# A minibinder against bacterial mycothiol acetyltransferase

Our starting design was a 65-residue minibinder that lay across the strands of bacterial mycothiol acetyltransferase, using its own strands, loops and a short helix. Nothing here was measured in a lab: the structures were computed, and each effect was judged from the predicted interface.

The target: MIMPLSAEDLGRVLEIERASFSDPWSLPSFESSLSFEDSCCWGWKENGLLNGYLIANACQDEMQILNVAVAPESRRHGIGHALLKHSIQWARNNQVGRIFLEVRSSNQAAIGLYRSFGFKPVYTRKKFYYDPVEDAYVMLLDLEGENEEAKSTGPDSQTG

The starting binder: MKRNAGYLFYDYEDKEYKALAQLKNGEYKAVTVEIVKDENGKLKAKNVETGEILDIPSSYFRRLR

Predicted structure:
Amino acid sequence: MIMPLSAEDLGRVLEIERASFSDPWSLPSFESSLSFEDSCCWGWKENGLLNGYLIANACQDEMQILNVAVAPESRRHGIGHALLKHSIQWARNNQVGRIFLEVRSSNQAAIGLYRSFGFKPVYTRKKFYYDPVEDAYVMLLDLEGENEEAKSTGPDSQTG
Amino acid sequence: MKRNAGYLFYDYEDKEYKALAQLKNGEYKAVTVEIVKDENGKLKAKNVETGEILDIPSSYFRRLR
Repeated sequence: MIMPLSAEDLGRVLEIERASFSDPWSLPSFESSLSFEDSCCWGWKENGLLNGYLIANACQDEMQILNVAVAPESRRHGIGHALLKHSIQWARNNQVGRIFLEVRSSNQAAIGLYRSFGFKPVYTRKKFYYDPVEDAYVMLLDLEGENEEAKSTGPDSQTG
Repeated sequence: MKRNAGYLFYDYEDKEYKALAQLKNGEYKAVTVEIVKDENGKLKAKNVETGEILDIPSSYFRRLR
């Protein structure tokens, strides 16, 4: 079940974050996201246990997906897909016309997931990531141009 | 009428601000921008090569403060 994150979730969020990324966000970064007026912070919970989350910012007609992670023991159960589907549906209902994200250029699984929703790469940010140093693809889902057939594939969801 | 630019970022390699501007063919191109203030003190992004003020969502400028 997908629901808004709350402050009481942050201990578990940090646990997942540290297990998922070599360069994890800090607790203050997550705290800032919970209080920032443009933030959308969603968690996937099962039986009271948080197993994944998605942090995005949305203002006017643009959304940025900033962080997506799924607990290692819960991967391959469609949680990342559900979180992303939820965020895209929210964007459609809130007059967002474009969604951007960054993804490690090597993360084939996440790129494939994003491409399955219609995201396509539009730019490469050189040496954007650390540990290891790696380029990011900037991917875009254009919700206003959905009449145009645009092929895109590419996953990003891990190491989470 | 679509917004013709977005995704404002600081490029640490080139040490300059950039935005992604949409071309007429639908593709995106990074353009170098200068952050300027309008007559009301509101921040805007100006394409340094053309002088055009780009129509970029306001949240990007809130992060620059």

Binder Y7 rested against target F100 and V138 and hydrogen-bonded to E102 and R125. Binder F9, L20 and A30 gathered around target Y123, while binder Y28 covered target V122 and L140. From the helix, Y60 hydrogen-bonded to target E62, and R62 paired with target D38.

Each round mutated the parent, meaning the best design so far. Mutations always name binder residues.

## The third strand and the helix

In round 1, V36I was predicted to bind about as well as the parent, which stayed. Neither side chain made lasting contact with the target from this third-strand position.

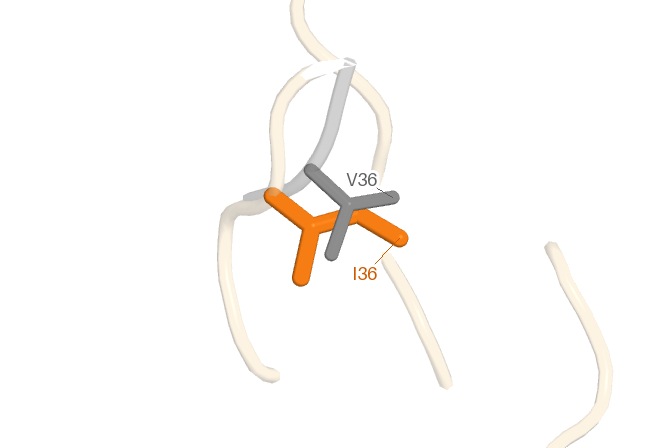
V36I, with the old side chain gray and the new one orange; target residues, blue in other close-ups, are too distant to be drawn. In every panel, a dashed line is a polar contact in that particular model; the text follows the consensus of the predictions, so the two can differ.

Round 2 combined A5L and R62Y, and was computed to be favorable. Loop position 5 only grazed the target before and after. In the helix, Y62 traded the salt bridge to target D38 for a hydrogen bond to S32 and packing against F36. An aromatic ring plausibly suited that patch, though neither mutation was tested alone. Both were carried forward.

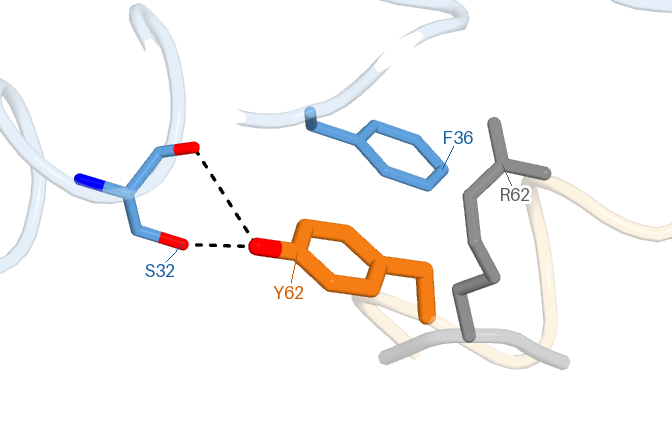
R62Y beside target S32 and F36, with the old binder laid onto the new pose.

## Around target Y123

Round 3, with R3S, Y12W and L20D, was predicted to bind far worse and was dropped. The variant could not be placed reliably. Loop residues R3 and Y12 had lacked steady contacts, whereas second-strand L20 had leaned on target Y123. Putting a charge against that ring was my main suspect.

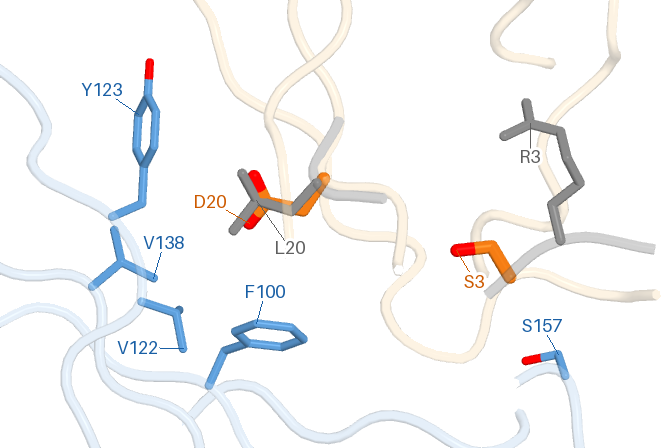
L20D and R3S on the earlier pose, with target F100, V122, Y123 and V138.

In round 4, F9I was computed to be strongly unfavorable and was discarded. From the first strand, F9 had lain against target Y123 and R125; with isoleucine, no dependable pose emerged. Hydrophobicity alone apparently could not replace a flat ring.

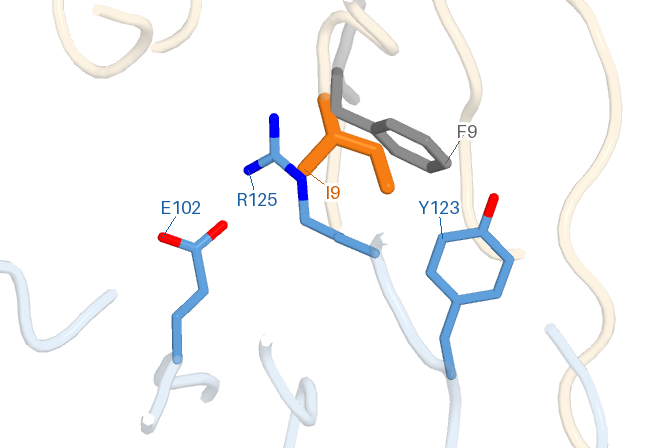
F9I with target E102, Y123 and R125.

Round 5 brought A30S, which was predicted to bind better and joined the parent. This third-strand residue kept its contact with target Y123 and added a hydrogen bond to it, the likely source of the gain.

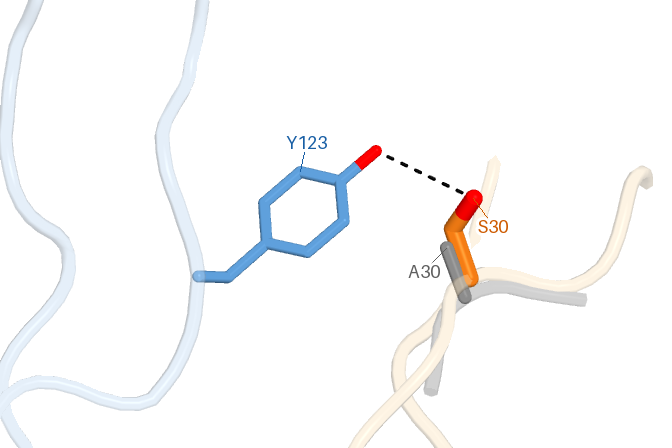
A30S beside target Y123.

## The loops and helix near target Q60 and E62

In round 6, G6M with D55S was computed to be about neutral, so the parent stayed. Both sat in loops. M6 exchanged glycine's backbone hydrogen bond to target E62 for packing against R98 and F100, and S55 engaged target Q60 more fully. But the pose shifted, and binder R3 lost salt bridges to target D142 and E144. Gains and losses may have cancelled.

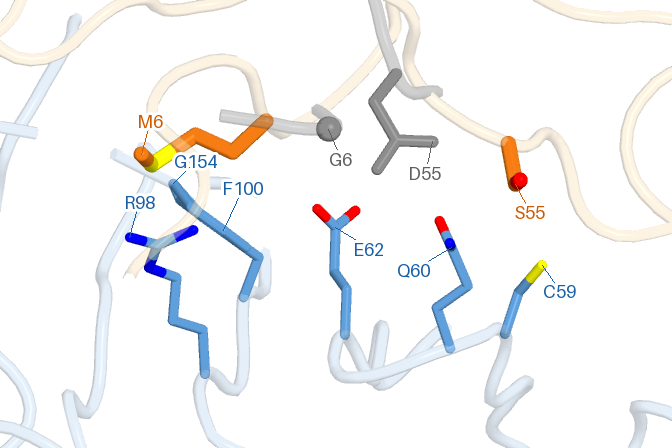
G6M and D55S with target Q60, E62, R98 and F100.

Round 7 tried K18N, P57V and R65Y, which were predicted to bind far worse and were set aside. Second-strand K18 had merely brushed target Y123. In the loops, P57 had fitted against target C59, Q60 and E62, and R65 had paired with target E102. Losing proline's rigidity or arginine's charge could explain why the variant had no trustworthy placement.

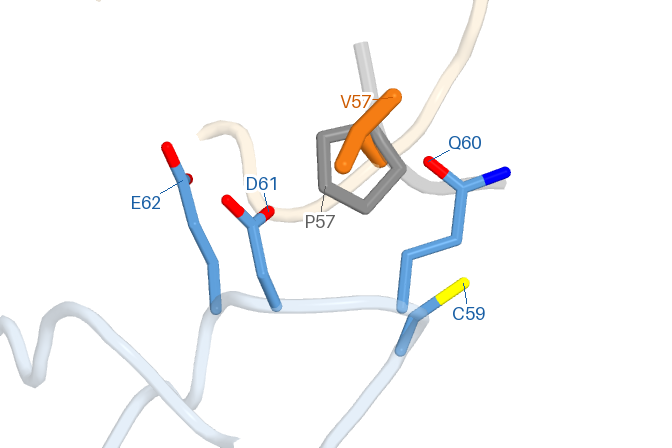
P57V with target C59, Q60, D61 and E62.

For round 8, Y7S, P57H and R63L were computed to be highly unfavorable, and the parent stood. These loop mutations left the pose uncertain. Serine was presumably too short to replace Y7's packing and hydrogen bonds, and leucine could not copy R63's hydrogen bonds to target S29 and S33. With the proline also gone, blame could not be assigned.

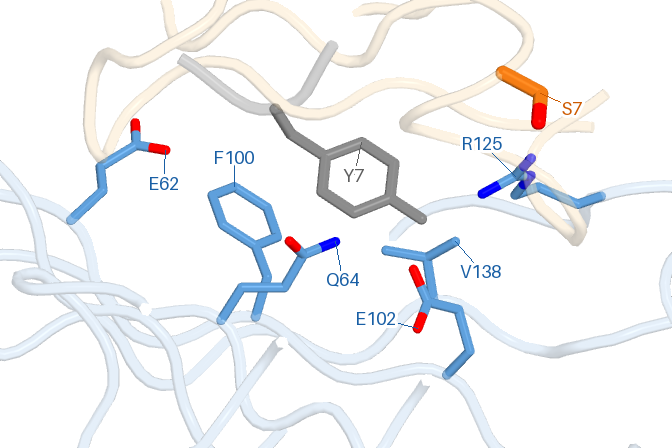
Y7S on the earlier pose, with target F100, E102, R125 and V138.

Round 9 paired Y60H with Y62R; it was predicted to bind worse and was not kept. In the helix, H60 lost the hydrogen bond to target E62, while R62 still touched target F36 but no longer bonded to S32. The pose shifted too, suggesting that one or both tyrosines had helped seat the helix.

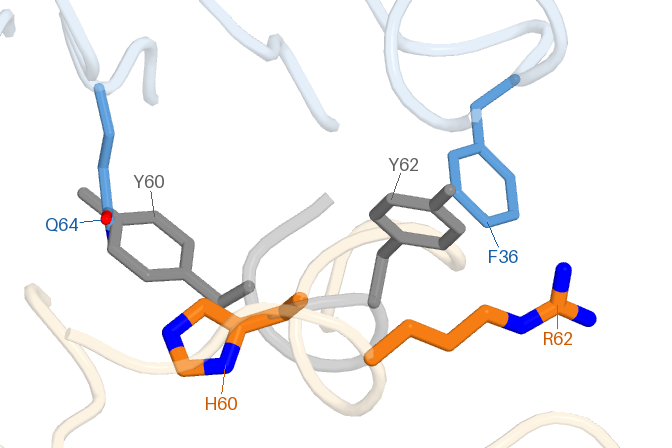
Y62R and Y60H with target F36 and Q64, the old binder laid onto the new pose.

## Beside target K127

In round 10, Y10R and E13K were computed to be very unfavorable and were dropped. First-strand Y10 had made a backbone hydrogen bond to target R125, and loop residue E13 a salt bridge to target K127. The variant found no convincing pose, perhaps because this basic stretch repelled the added positive charge.

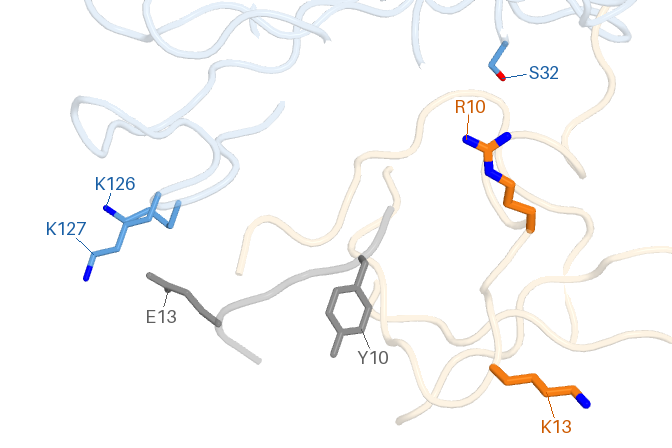
Y10R and E13K on the earlier pose, with target S32, K126 and K127.

## Around target D61 and R98

Round 11 tested N4D, which was predicted to bind worse, leaving the parent unchanged. Neither residue held the target from this loop position, so direct contacts did not explain it. Elsewhere, binder R3 switched from target D142 and E144 to D61 and E62, and binder D55 lost its hydrogen bond to target Q60.

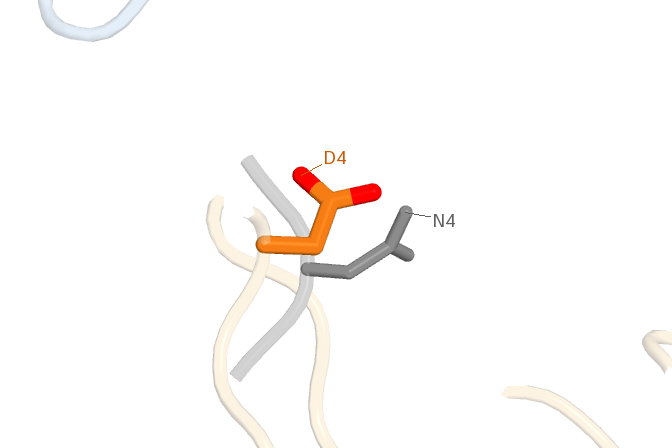
N4D, with no target residue near enough to be drawn.

Round 12 tested N4D, G6A and I56K, which together were predicted to bind better and became the parent. All lay in loops. D4 skimmed target R98, A6 gave up a backbone hydrogen bond to target E62 and settled against F100, and K56 formed a salt bridge with target D61 where isoleucine had only grazed Q60.

Binder Y28 and S59 also gained hydrogen bonds to target R98 and D38, respectively, although binder S30 lost its bond to target Y123. Since N4D alone had been unfavorable, the new packing or charge pair probably helped, but neither was isolated.

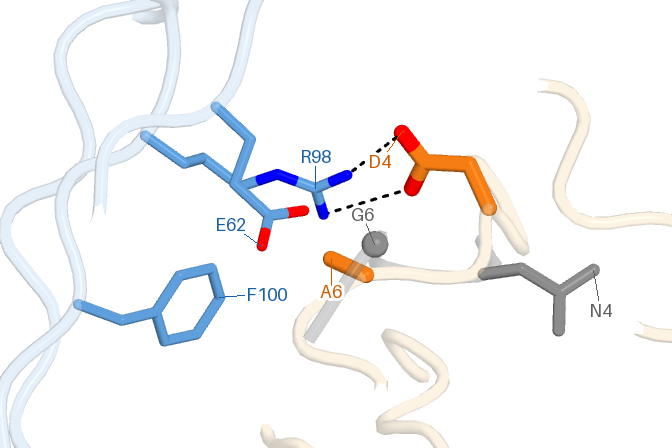
G6A and N4D with target E62, R98 and F100.

## Across the target's strands

In round 13, L20F, Y28R and Y60R were computed to be strongly unfavorable and were discarded. No reliable pose remained. Phenylalanine may have crowded target Y123. Third-strand Y28 had covered target V122 and L140 and bonded to R98, which could repel an arginine. The helix also lost the tyrosine that had met target C59 and E62.

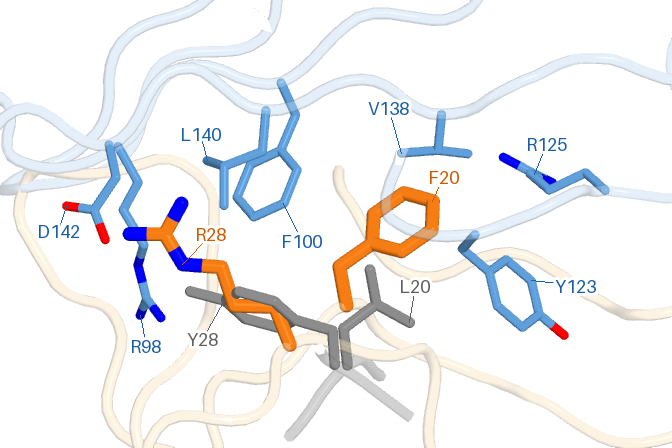
Y28R and L20F on the earlier pose, with target R98, F100, Y123 and L140.

With A6K, P57T and Y60H, round 14 was predicted to bind far worse, and the parent stayed. A6 had touched target F100, P57 had rested on target C59 and Q60, and Y60 had bonded to target E62. The variant's placement was unresolved, and disturbing any of these close fits might have been responsible.

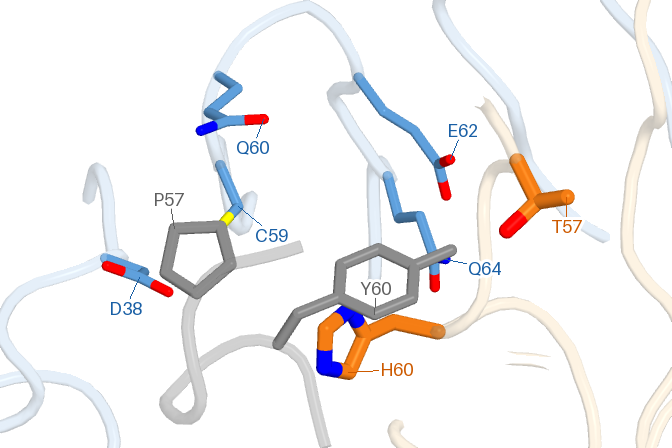
Y60H and P57T on the earlier pose, with target C59, Q60, E62 and Q64.

Round 15 introduced S30R, Y60I and R65Y, a set computed to be highly unfavorable and not retained. Again the pose was uncertain. Arginine may have been too bulky beside target Y123, isoleucine had no hydroxyl for target E62, and tyrosine could not preserve the terminal salt bridge to target E102.

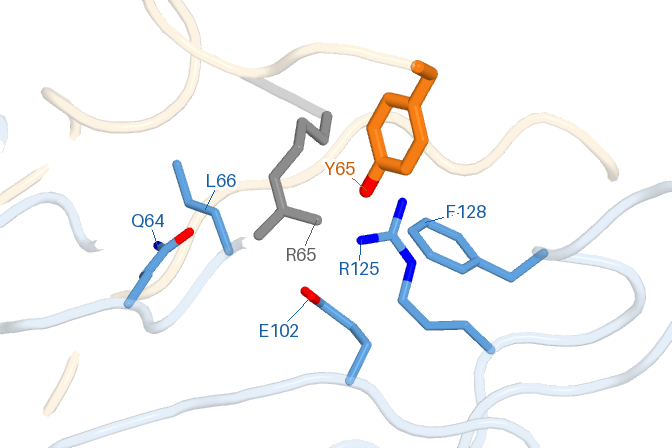
R65Y on the earlier pose, with target Q64, L66, E102 and R125.

## The loops flanking the binder's helix

In round 16, R63N was predicted to bind far worse and was rejected. R63 had hydrogen-bonded to target S33 and S39 and lain along F36; asparagine only brushed target R125. The pose moved, and binder S59, Y60 and Y62 lost contacts. Arginine's long reach seemed to have anchored the neighboring helix.

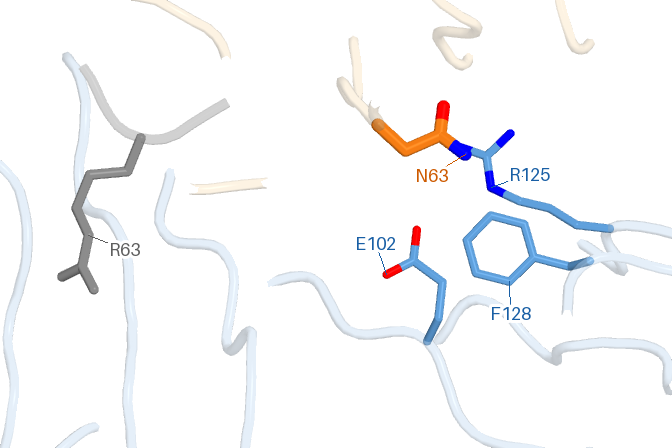
R63N with target E102, R125 and F128, the old binder laid onto the new pose.

Round 17 combined A6N and K56D, which were computed to be very unfavorable and were dropped. Asparagine put a polar group where alanine had met target F100, and aspartate put a negative charge where lysine had paired with target D61. Either could account for the lack of a credible pose.

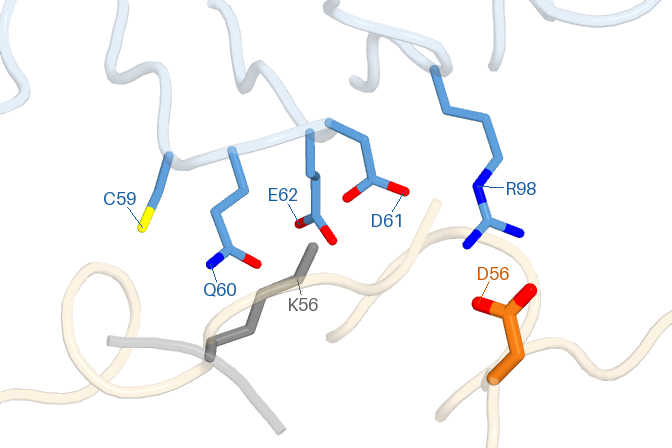
K56D on the earlier pose, with target Q60, D61, E62 and R98.

## The whole interface

The best design came from round 12 and carried N4D, A5L, G6A, A30S, I56K and R62Y. It was predicted to bind far better than the start, with a confidently modelled interface.

Its sequence: MKRDLAYLFYDYEDKEYKALAQLKNGEYKSVTVEIVKDENGKLKAKNVETGEILDKPSSYFYRLR

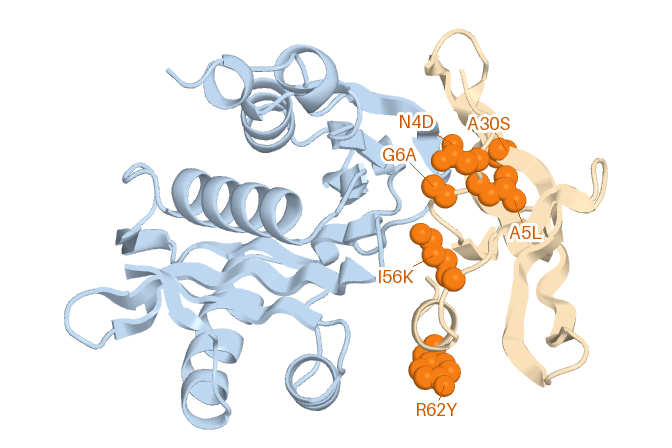
The final complex, with the target pale blue, the binder pale orange and side chains that differ from the start as orange spheres.

So what did this target want? The predictions favored an aromatic center on the binder: Y7 reaching target F100, E102 and R125, F9 against target Y123 and R125, and Y28 over target V122 and L140. Around it, they favored modest side chains, with L20 and S30 beside target Y123, A6 against target F100 and P57 against target C59.

In and around the helix, they favored tyrosines at 60 and 62, facing target E62 and F36, and long basic residues: K56 for target D61, R63 for target S33 and S39, and R65 for target E102.

The evidence was clearest for F9, S30 and R63, each tested by a single mutation; the rest came from contacts and combined mutations. The predictions argued against losing the ring at 9 or shortening 63 and, more tentatively, against putting charges on hydrophobic contacts or facing target D61 and K127 with like charges.